# Tuning an antibody against a Rubisco small subunit

The target is ribulose bisphosphate carboxylase small subunit 1 from *Hydrogenovibrio marinus*, part of the carbon-fixing enzyme Rubisco. Its site is largely helical, with hydrophobic side chains lying among lysines and acidic residues.

Target sequence: MSQELDYPSSLSAPTSRKAETFSYLPKMTTDQIKAQVEYIISKGWNPAIEHSEPENAFSYYWYMWKLPMFGDTDANVVLAEVDACIKANPNNHVRLIGYDNYAQSQGANMLVKRGDM

Starting antibody Fv: VH: QVQLVESGGGVVRPGRSLRLSCAASGFTFRSYSMNWVRQAPGKGLEWVAYIRYDGSIKYYRDSVKGRFTISRDDSKNTLYLQMNSLRTEDTAVYYCARTIPYSSSDFLLTNAMDVWGLGTTVTVSS VL: DIVMTQSPLSLSVTPGEPASISCRSSQSLLNFWDQYELDWYLQKPGHSPQLLIYLASYRASGVPDRFSGSGSGTEYTLKISRVEAEDVGVYYCMQTKEFPITFGQGTKLEIK

This is the structural model for those sequences.
Amino acid sequence: MSQELDYPSSLSAPTSRKAETFSYLPKMTTDQIKAQVEYIISKGWNPAIEHSEPENAFSYYWYMWKLPMFGDTDANVVLAEVDACIKANPNNHVRLIGYDNYAQSQGANMLVKRGDM
Amino acid sequence: QVQLVESGGGVVRPGRSLRLSCAASGFTFRSYSMNWVRQAPGKGLEWVAYIRYDGSIKYYRDSVKGRFTISRDDSKNTLYLQMNSLRTEDTAVYYCARTIPYSSSDFLLTNAMDVWGLGTTVTVSS
Amino acid sequence: DIVMTQSPLSLSVTPGEPASISCRSSQSLLNFWDQYELDWYLQKPGHSPQLLIYLASYRASGVPDRFSGSGSGTEYTLKISRVEAEDVGVYYCMQTKEFPITFGQGTKLEIK
Repeated sequence: MSQELDYPSSLSAPTSRKAETFSYLPKMTTDQIKAQVEYIISKGWNPAIEHSEPENAFSYYWYMWKLPMFGDTDANVVLAEVDACIKANPNNHVRLIGYDNYAQSQGANMLVKRGDM
Repeated sequence: QVQLVESGGGVVRPGRSLRLSCAASGFTFRSYSMNWVRQAPGKGLEWVAYIRYDGSIKYYRDSVKGRFTISRDDSKNTLYLQMNSLRTEDTAVYYCARTIPYSSSDFLLTNAMDVWGLGTTVTVSS
Repeated sequence: DIVMTQSPLSLSVTPGEPASISCRSSQSLLNFWDQYELDWYLQKPGHSPQLLIYLASYRASGVPDRFSGSGSGTEYTLKISRVEAEDVGVYYCMQTKEFPITFGQGTKLEIK
């Protein structure tokens, strides 16, 4: 289920908008991504995956890939969801989120894949 | 013993419909993504459709989009392919095949088709 | 769509001799996880396809070690170190890097 956006980026002049590349962030390796997934699970947080076109990422408009993964989740299931999101949205940025239900906040938020410009 | 058995093939005229079934046994069906792959007489393999293990994602080859619908019923351990508006070029043996989304111990994400059914023959002729 | 091209399309081999089958993709099959999403299947006469190799180089369960896969980028090879009579059939490469999934046109292996 996708989220509705409060302030759609299409209301501004989209052709003048700079694409967000995230080129300043280090690229995560596969082992680093797995470790972060395991960390999120170990904290009891709910993993979630979001994606965005590079031209929309500045506007805080990210699409949720399905729903957060509630309950006891195997790390390999989370990684399979990351892969499915990448295959469905091959040019988008993809980020991994850990929702802390007790604090009702994001305990973790990290870019796992940079999109293609 | 892991097994996939297709049924529902037959001979039909163009424009008609068929529903293929694939009965799974010997494994936890709801844990596996599934594909339909077809092979026209004397020809190579051609992928048709994919459905993810949780039913949340479906893909089709372009030539069948809008005509074919892949679905699954995990309570019956059965994969389906609804084929509408059949054409002569749909004539083939249809296989169901399972894939796993990942190798759990080494984090090897594979969509390889490790178990295939026996196939069911669909013939579309006027 | 990723086009998969096999060569040769037909191959006749003396038993005990090696065989080599090539598969070329129209674009790289390297995925986000640094894996090459290229698989090999054998379809024996009158049978369903069976998986031989996945992710370019991993042997499927029960596949003899005389079968090996290699390659990267856009070029992949299946090798049979010593061909046996039971190896007769049509070999297909398949990519799953992106949908639609696509197969090579097949390589028929026969015994001389």

Every structure and binding outcome here comes from computation rather than experiment. Numbering is sequential along each chain, and antibody residues are marked heavy or light.

At the start, heavy CDR-H2 meets target W65, K66 and E81, while heavy CDR-H3 follows the helix from target N76 to D83. In CDR-L1, light F32 and W33 cover a hydrophobic patch that includes target I33, L79, V82 and I86.

## Design 1: heavy S105D and N111D, light E98R

Assuming the antibody acquires heavy S105D, heavy N111D and light E98R, the complex is predicted to be more stable. In CDR-H3, heavy N111 only grazes target K87, whereas the aspartate forms a salt bridge with it. Light R98, in CDR-L3, gains packing against target P90, and heavy 105 has no lasting contact either way. The new contacts plausibly help, though their effects cannot be separated. All three mutations carry forward.

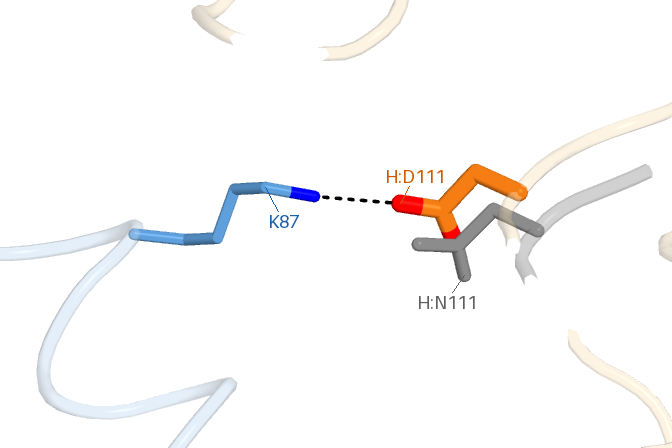
Heavy N111D beside target K87, with the old side chain gray, the new one orange and the target residue blue. Each close-up shows one of several predicted models, with close polar atoms joined by dashes; only those that persist from model to model count as bonds in the text.

## Design 2: heavy Y59M, light W33T and T96D

Predicted binding after heavy Y59M, light W33T and light T96D remains comparable to the best design so far. Light W33 lies against target T30, L79, V82 and D83 and hydrogen-bonds to D83; the small threonine reaches only T30. The other mutated positions keep their contacts. New packing by heavy R52 and S56 may offset the loss. None of the mutations is kept.

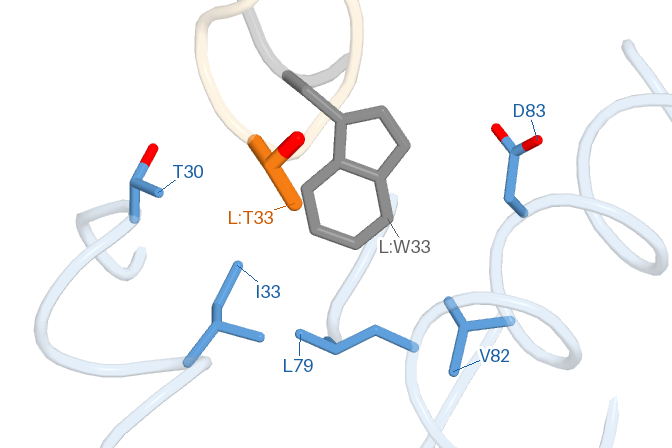
Light W33T with target T30, I33, L79, V82 and D83.

## Design 3: heavy R52A and I57V, light T96S

The variant with heavy R52A, heavy I57V and light T96S is expected to bind about as tightly as the best design so far. Alanine gives up heavy R52's salt bridge to target E81 and hydrogen bond to the A80 backbone. It also removes a positive charge near target K66, which may compensate. Heavy V57 still meets target W65, and light S96 retains a backbone hydrogen bond to target K87. The set is dropped.

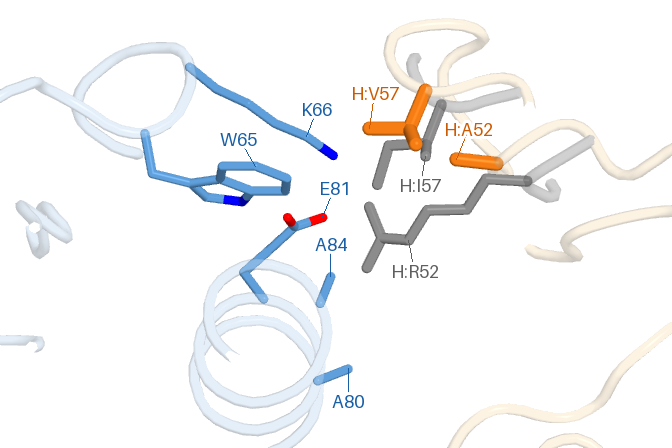
Heavy R52A and I57V with target W65, K66, A80, E81 and A84.

## Design 4: heavy S104Q

With heavy S104Q, the modelled complex is about as stable as before. The longer side chain adds a hydrogen bond to target D74, and the backbone bond to target N76 survives. Elsewhere, heavy R52 loses its bond to target A80, so the gain may be cancelled. Serine stays.

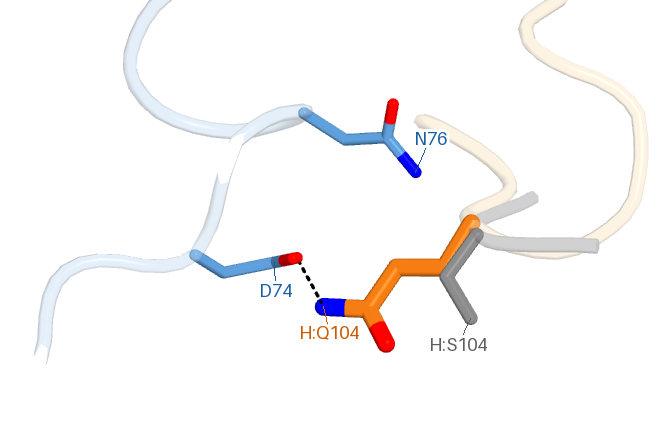
Heavy S104Q with target D74 and N76.

## Design 5: heavy F107V, light T96S and K97Y

Computed binding after heavy F107V, light T96S and light K97Y is little changed. In CDR-H3, valine reaches target T30 and L79 as phenylalanine does, suggesting that a smaller hydrophobic group can serve. Light 96 keeps its backbone bond to target K87, which light 97 still only brushes. Nothing carries forward.

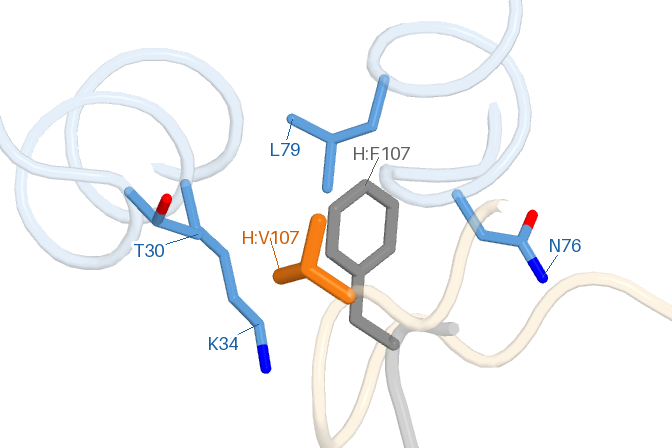
Heavy F107V with target T30, K34, N76 and L79.

## Design 6: heavy S104H and F107W, light D34Y

Taken together, heavy S104H, heavy F107W and light D34Y give far weaker predicted binding than the best design so far. Heavy H104 adds packing against target N76, and heavy W107 spreads beyond target T30 and L79 to D31 and K34. Light D34's salt bridge to target K27 becomes a tyrosine hydrogen bond. The lost charge pair or crowding by larger rings could be responsible. All are discarded.

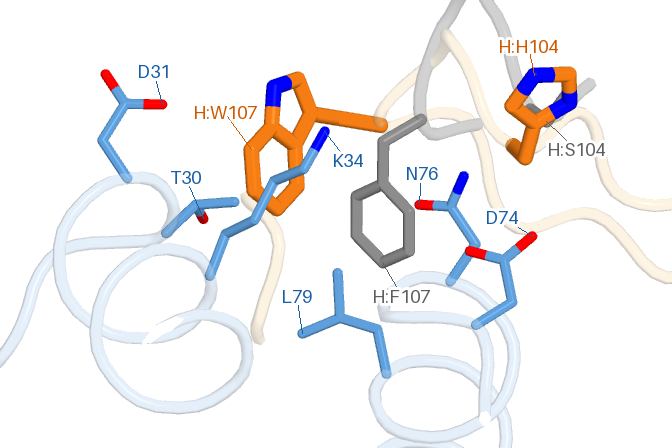
Heavy F107W and S104H with target T30, D31, K34, D74, N76 and L79.

## Design 7: light R98W

If the antibody acquires light R98W, the complex is predicted to be less stable. Arginine rests against target P90; tryptophan also reaches I86 and K87, while heavy R52 loses its bond to target A80. Despite the wider contact, a rigid ring may suit this spot less well than a flexible, charged chain. Arginine stays.

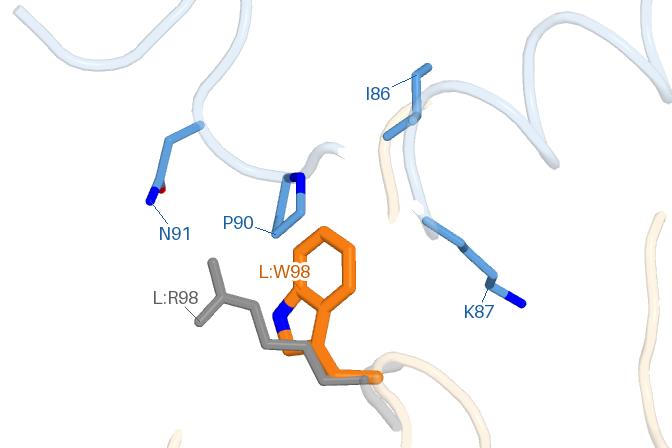
Light R98W with target I86, K87, P90 and N91.

## Design 8: light A60F

Modelled binding after light A60F remains comparable. Neither side chain at this CDR-L2 position makes lasting contact with the target, so the ring probably has nothing to bury against. Packing shifts elsewhere bring no clear benefit, and alanine is retained.

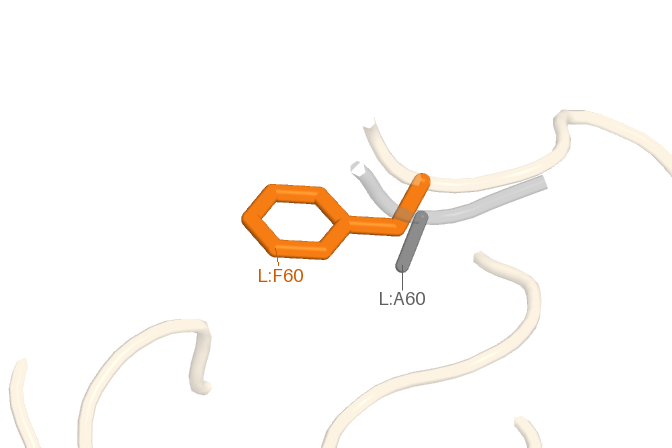
Light A60F, with no target residue near enough to draw.

## Design 9: heavy I57V

Taken alone, heavy I57V is predicted to bind slightly more tightly than the best design so far. Both side chains sit against target W65. Nearby, heavy R52 trades its bond to target A80 for packing against A84, and heavy S56 settles against target K66. Trimming a carbon may let CDR-H2 seat a little better. Valine carries forward.

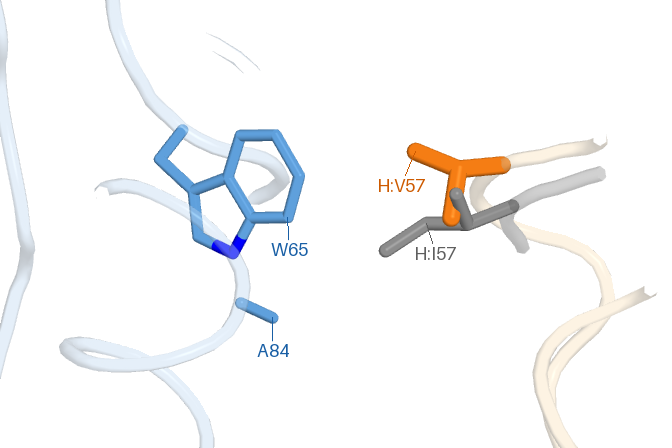
Heavy I57V with target W65 and A84.

## Design 10: heavy D111Q, light K97D

Given heavy D111Q and light K97D, the complex is expected to be about as stable as before. Heavy 111 loses its salt bridge to target K87 and merely skims D83. Light 97 stays at the fringe of target K87, where switching from positive to negative charge might compensate. The bridge seems dispensable in this combination, but neither mutation is kept.

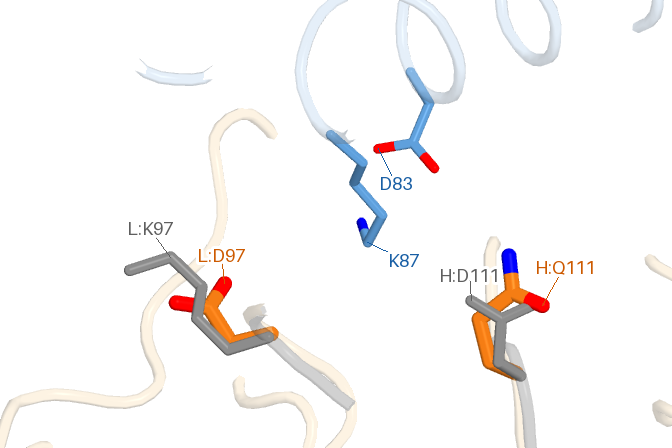
Heavy D111Q and light K97D with target D83 and K87.

## Design 11: light F32M and W33Y

Predicted binding after light F32M and W33Y holds roughly level. Light M32 keeps target I86 but exchanges K27, I33, V112 and K113 for V82 and a backbone bond to T30. Light Y33 still covers target T30 and L79, hydrogen-bonding to the L79 backbone instead of D83. This patch apparently accepts different arrangements. The original pair stays.

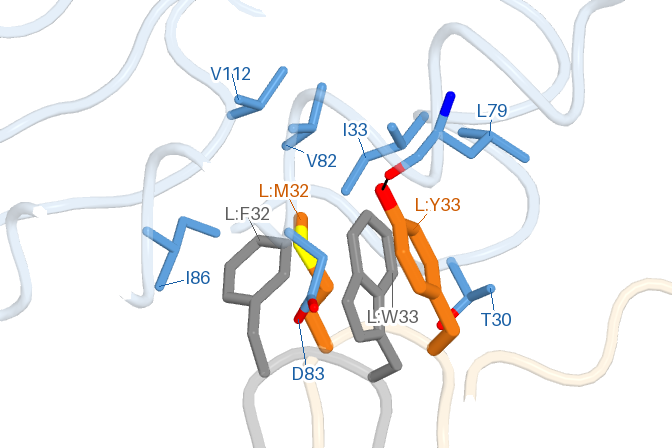
Light F32M and W33Y with target T30, I33, L79, V82, D83, I86 and V112.

## Design 12: heavy V57F and F107T

The heavy V57F and F107T variant is expected to bind far less tightly than the best design so far. Heavy F107 lies against target T30, N76 and L79, but threonine holds no steady contact. Similarly sized valine is tolerated in design 5, so polarity may be the problem. Heavy F57 still meets target W65, yet neighbouring heavy R52 and S56 lose packing, so its bulk may also contribute. Both mutations are dropped.

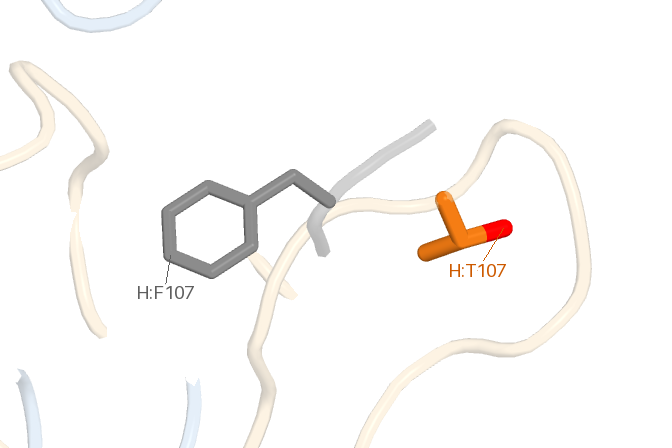
Heavy F107T, with the old binder laid onto the new pose and no target residue near enough to draw.

## Design 13: heavy D54E and Y102L

Assuming the antibody acquires heavy D54E and Y102L, the modelled complex is more stable. The longer heavy E54 keeps the salt bridge to target K66, adds packing there and sheds the close approach to negatively charged target E81. Heavy L102 replaces tyrosine's hydrogen bonds to the target N76 and V77 backbone with packing across N76, V77 and A80. Heavy S103 and D105 also gain backbone bonds, to target N76 and K34 respectively. Less repulsion and a closer nonpolar fit may both help. Both mutations carry forward.

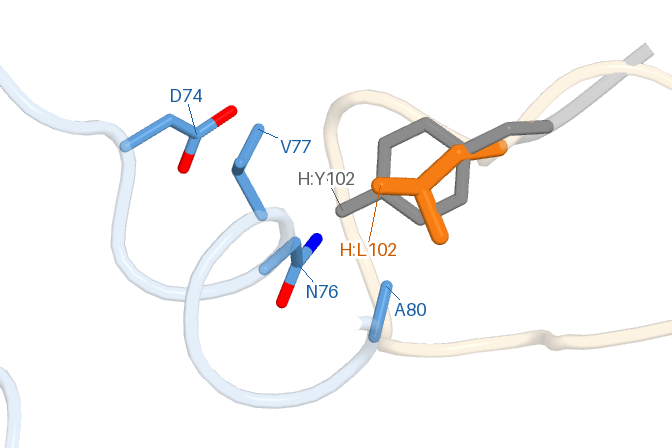
Heavy Y102L with target D74, N76, V77 and A80.

## Design 14: heavy E54D and D105Q, light K97G

Computed binding after heavy E54D, heavy D105Q and light K97G deteriorates. Heavy D54 still pairs with target K66 but again sits near E81. Heavy Q105 loses the backbone bonds to target K34 and N76, while light 97 remains marginal. Renewed repulsion would fit design 13, though the other mutations may share the cost. None is kept.

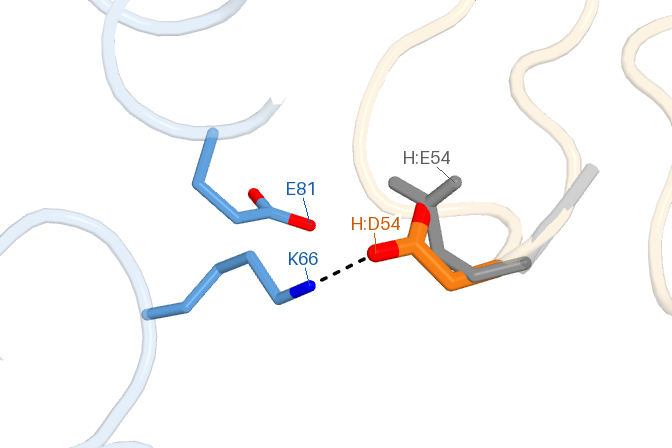
Heavy E54D with target K66 and E81.

## The resulting antibody

Design 13 is the best overall, with far better predicted binding than the start. It carries heavy D54E, I57V, Y102L, S105D and N111D, plus light E98R.

Final sequence: VH: QVQLVESGGGVVRPGRSLRLSCAASGFTFRSYSMNWVRQAPGKGLEWVAYIRYEGSVKYYRDSVKGRFTISRDDSKNTLYLQMNSLRTEDTAVYYCARTIPLSSDDFLLTDAMDVWGLGTTVTVSS VL: DIVMTQSPLSLSVTPGEPASISCRSSQSLLNFWDQYELDWYLQKPGHSPQLLIYLASYRASGVPDRFSGSGSGTEYTLKISRVEAEDVGVYYCMQTKRFPITFGQGTKLEIK

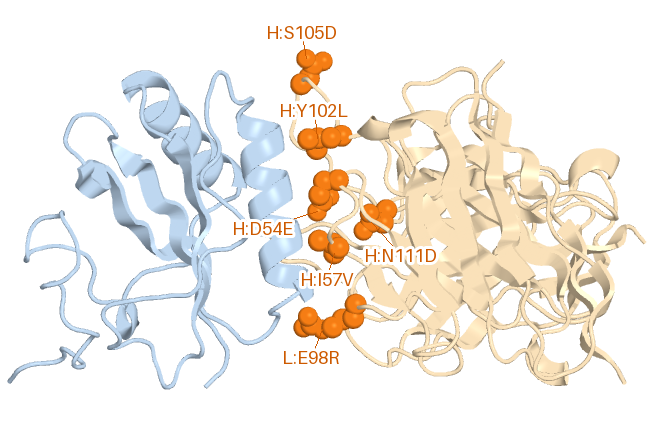
The whole final complex, with the target pale blue, the antibody pale orange and side chains that differ from the start as orange spheres.

## What this target wants

The predictions favor moderately sized hydrophobic side chains on the heavy chain: valine at 57 against target W65, leucine at 102 against target V77 and A80, and phenylalanine, or perhaps valine, at 107 against target T30 and L79. Light F32 and W33 cover the adjoining patch but appear more tolerant of change.

They also favor acids facing the target's lysines: heavy E54 at target K66, light D34 at target K27, and heavy D111, apparently replaceable, alongside light E37 at target K87. Light 98 does better with arginine than tryptophan.

The predictions argue against placing an acid close to target E81, making heavy 107 small and polar, or adding large rings merely to widen contact. Of these preferences, those at heavy 57 and light 98 have support from single mutations; the rest are inferred from combinations.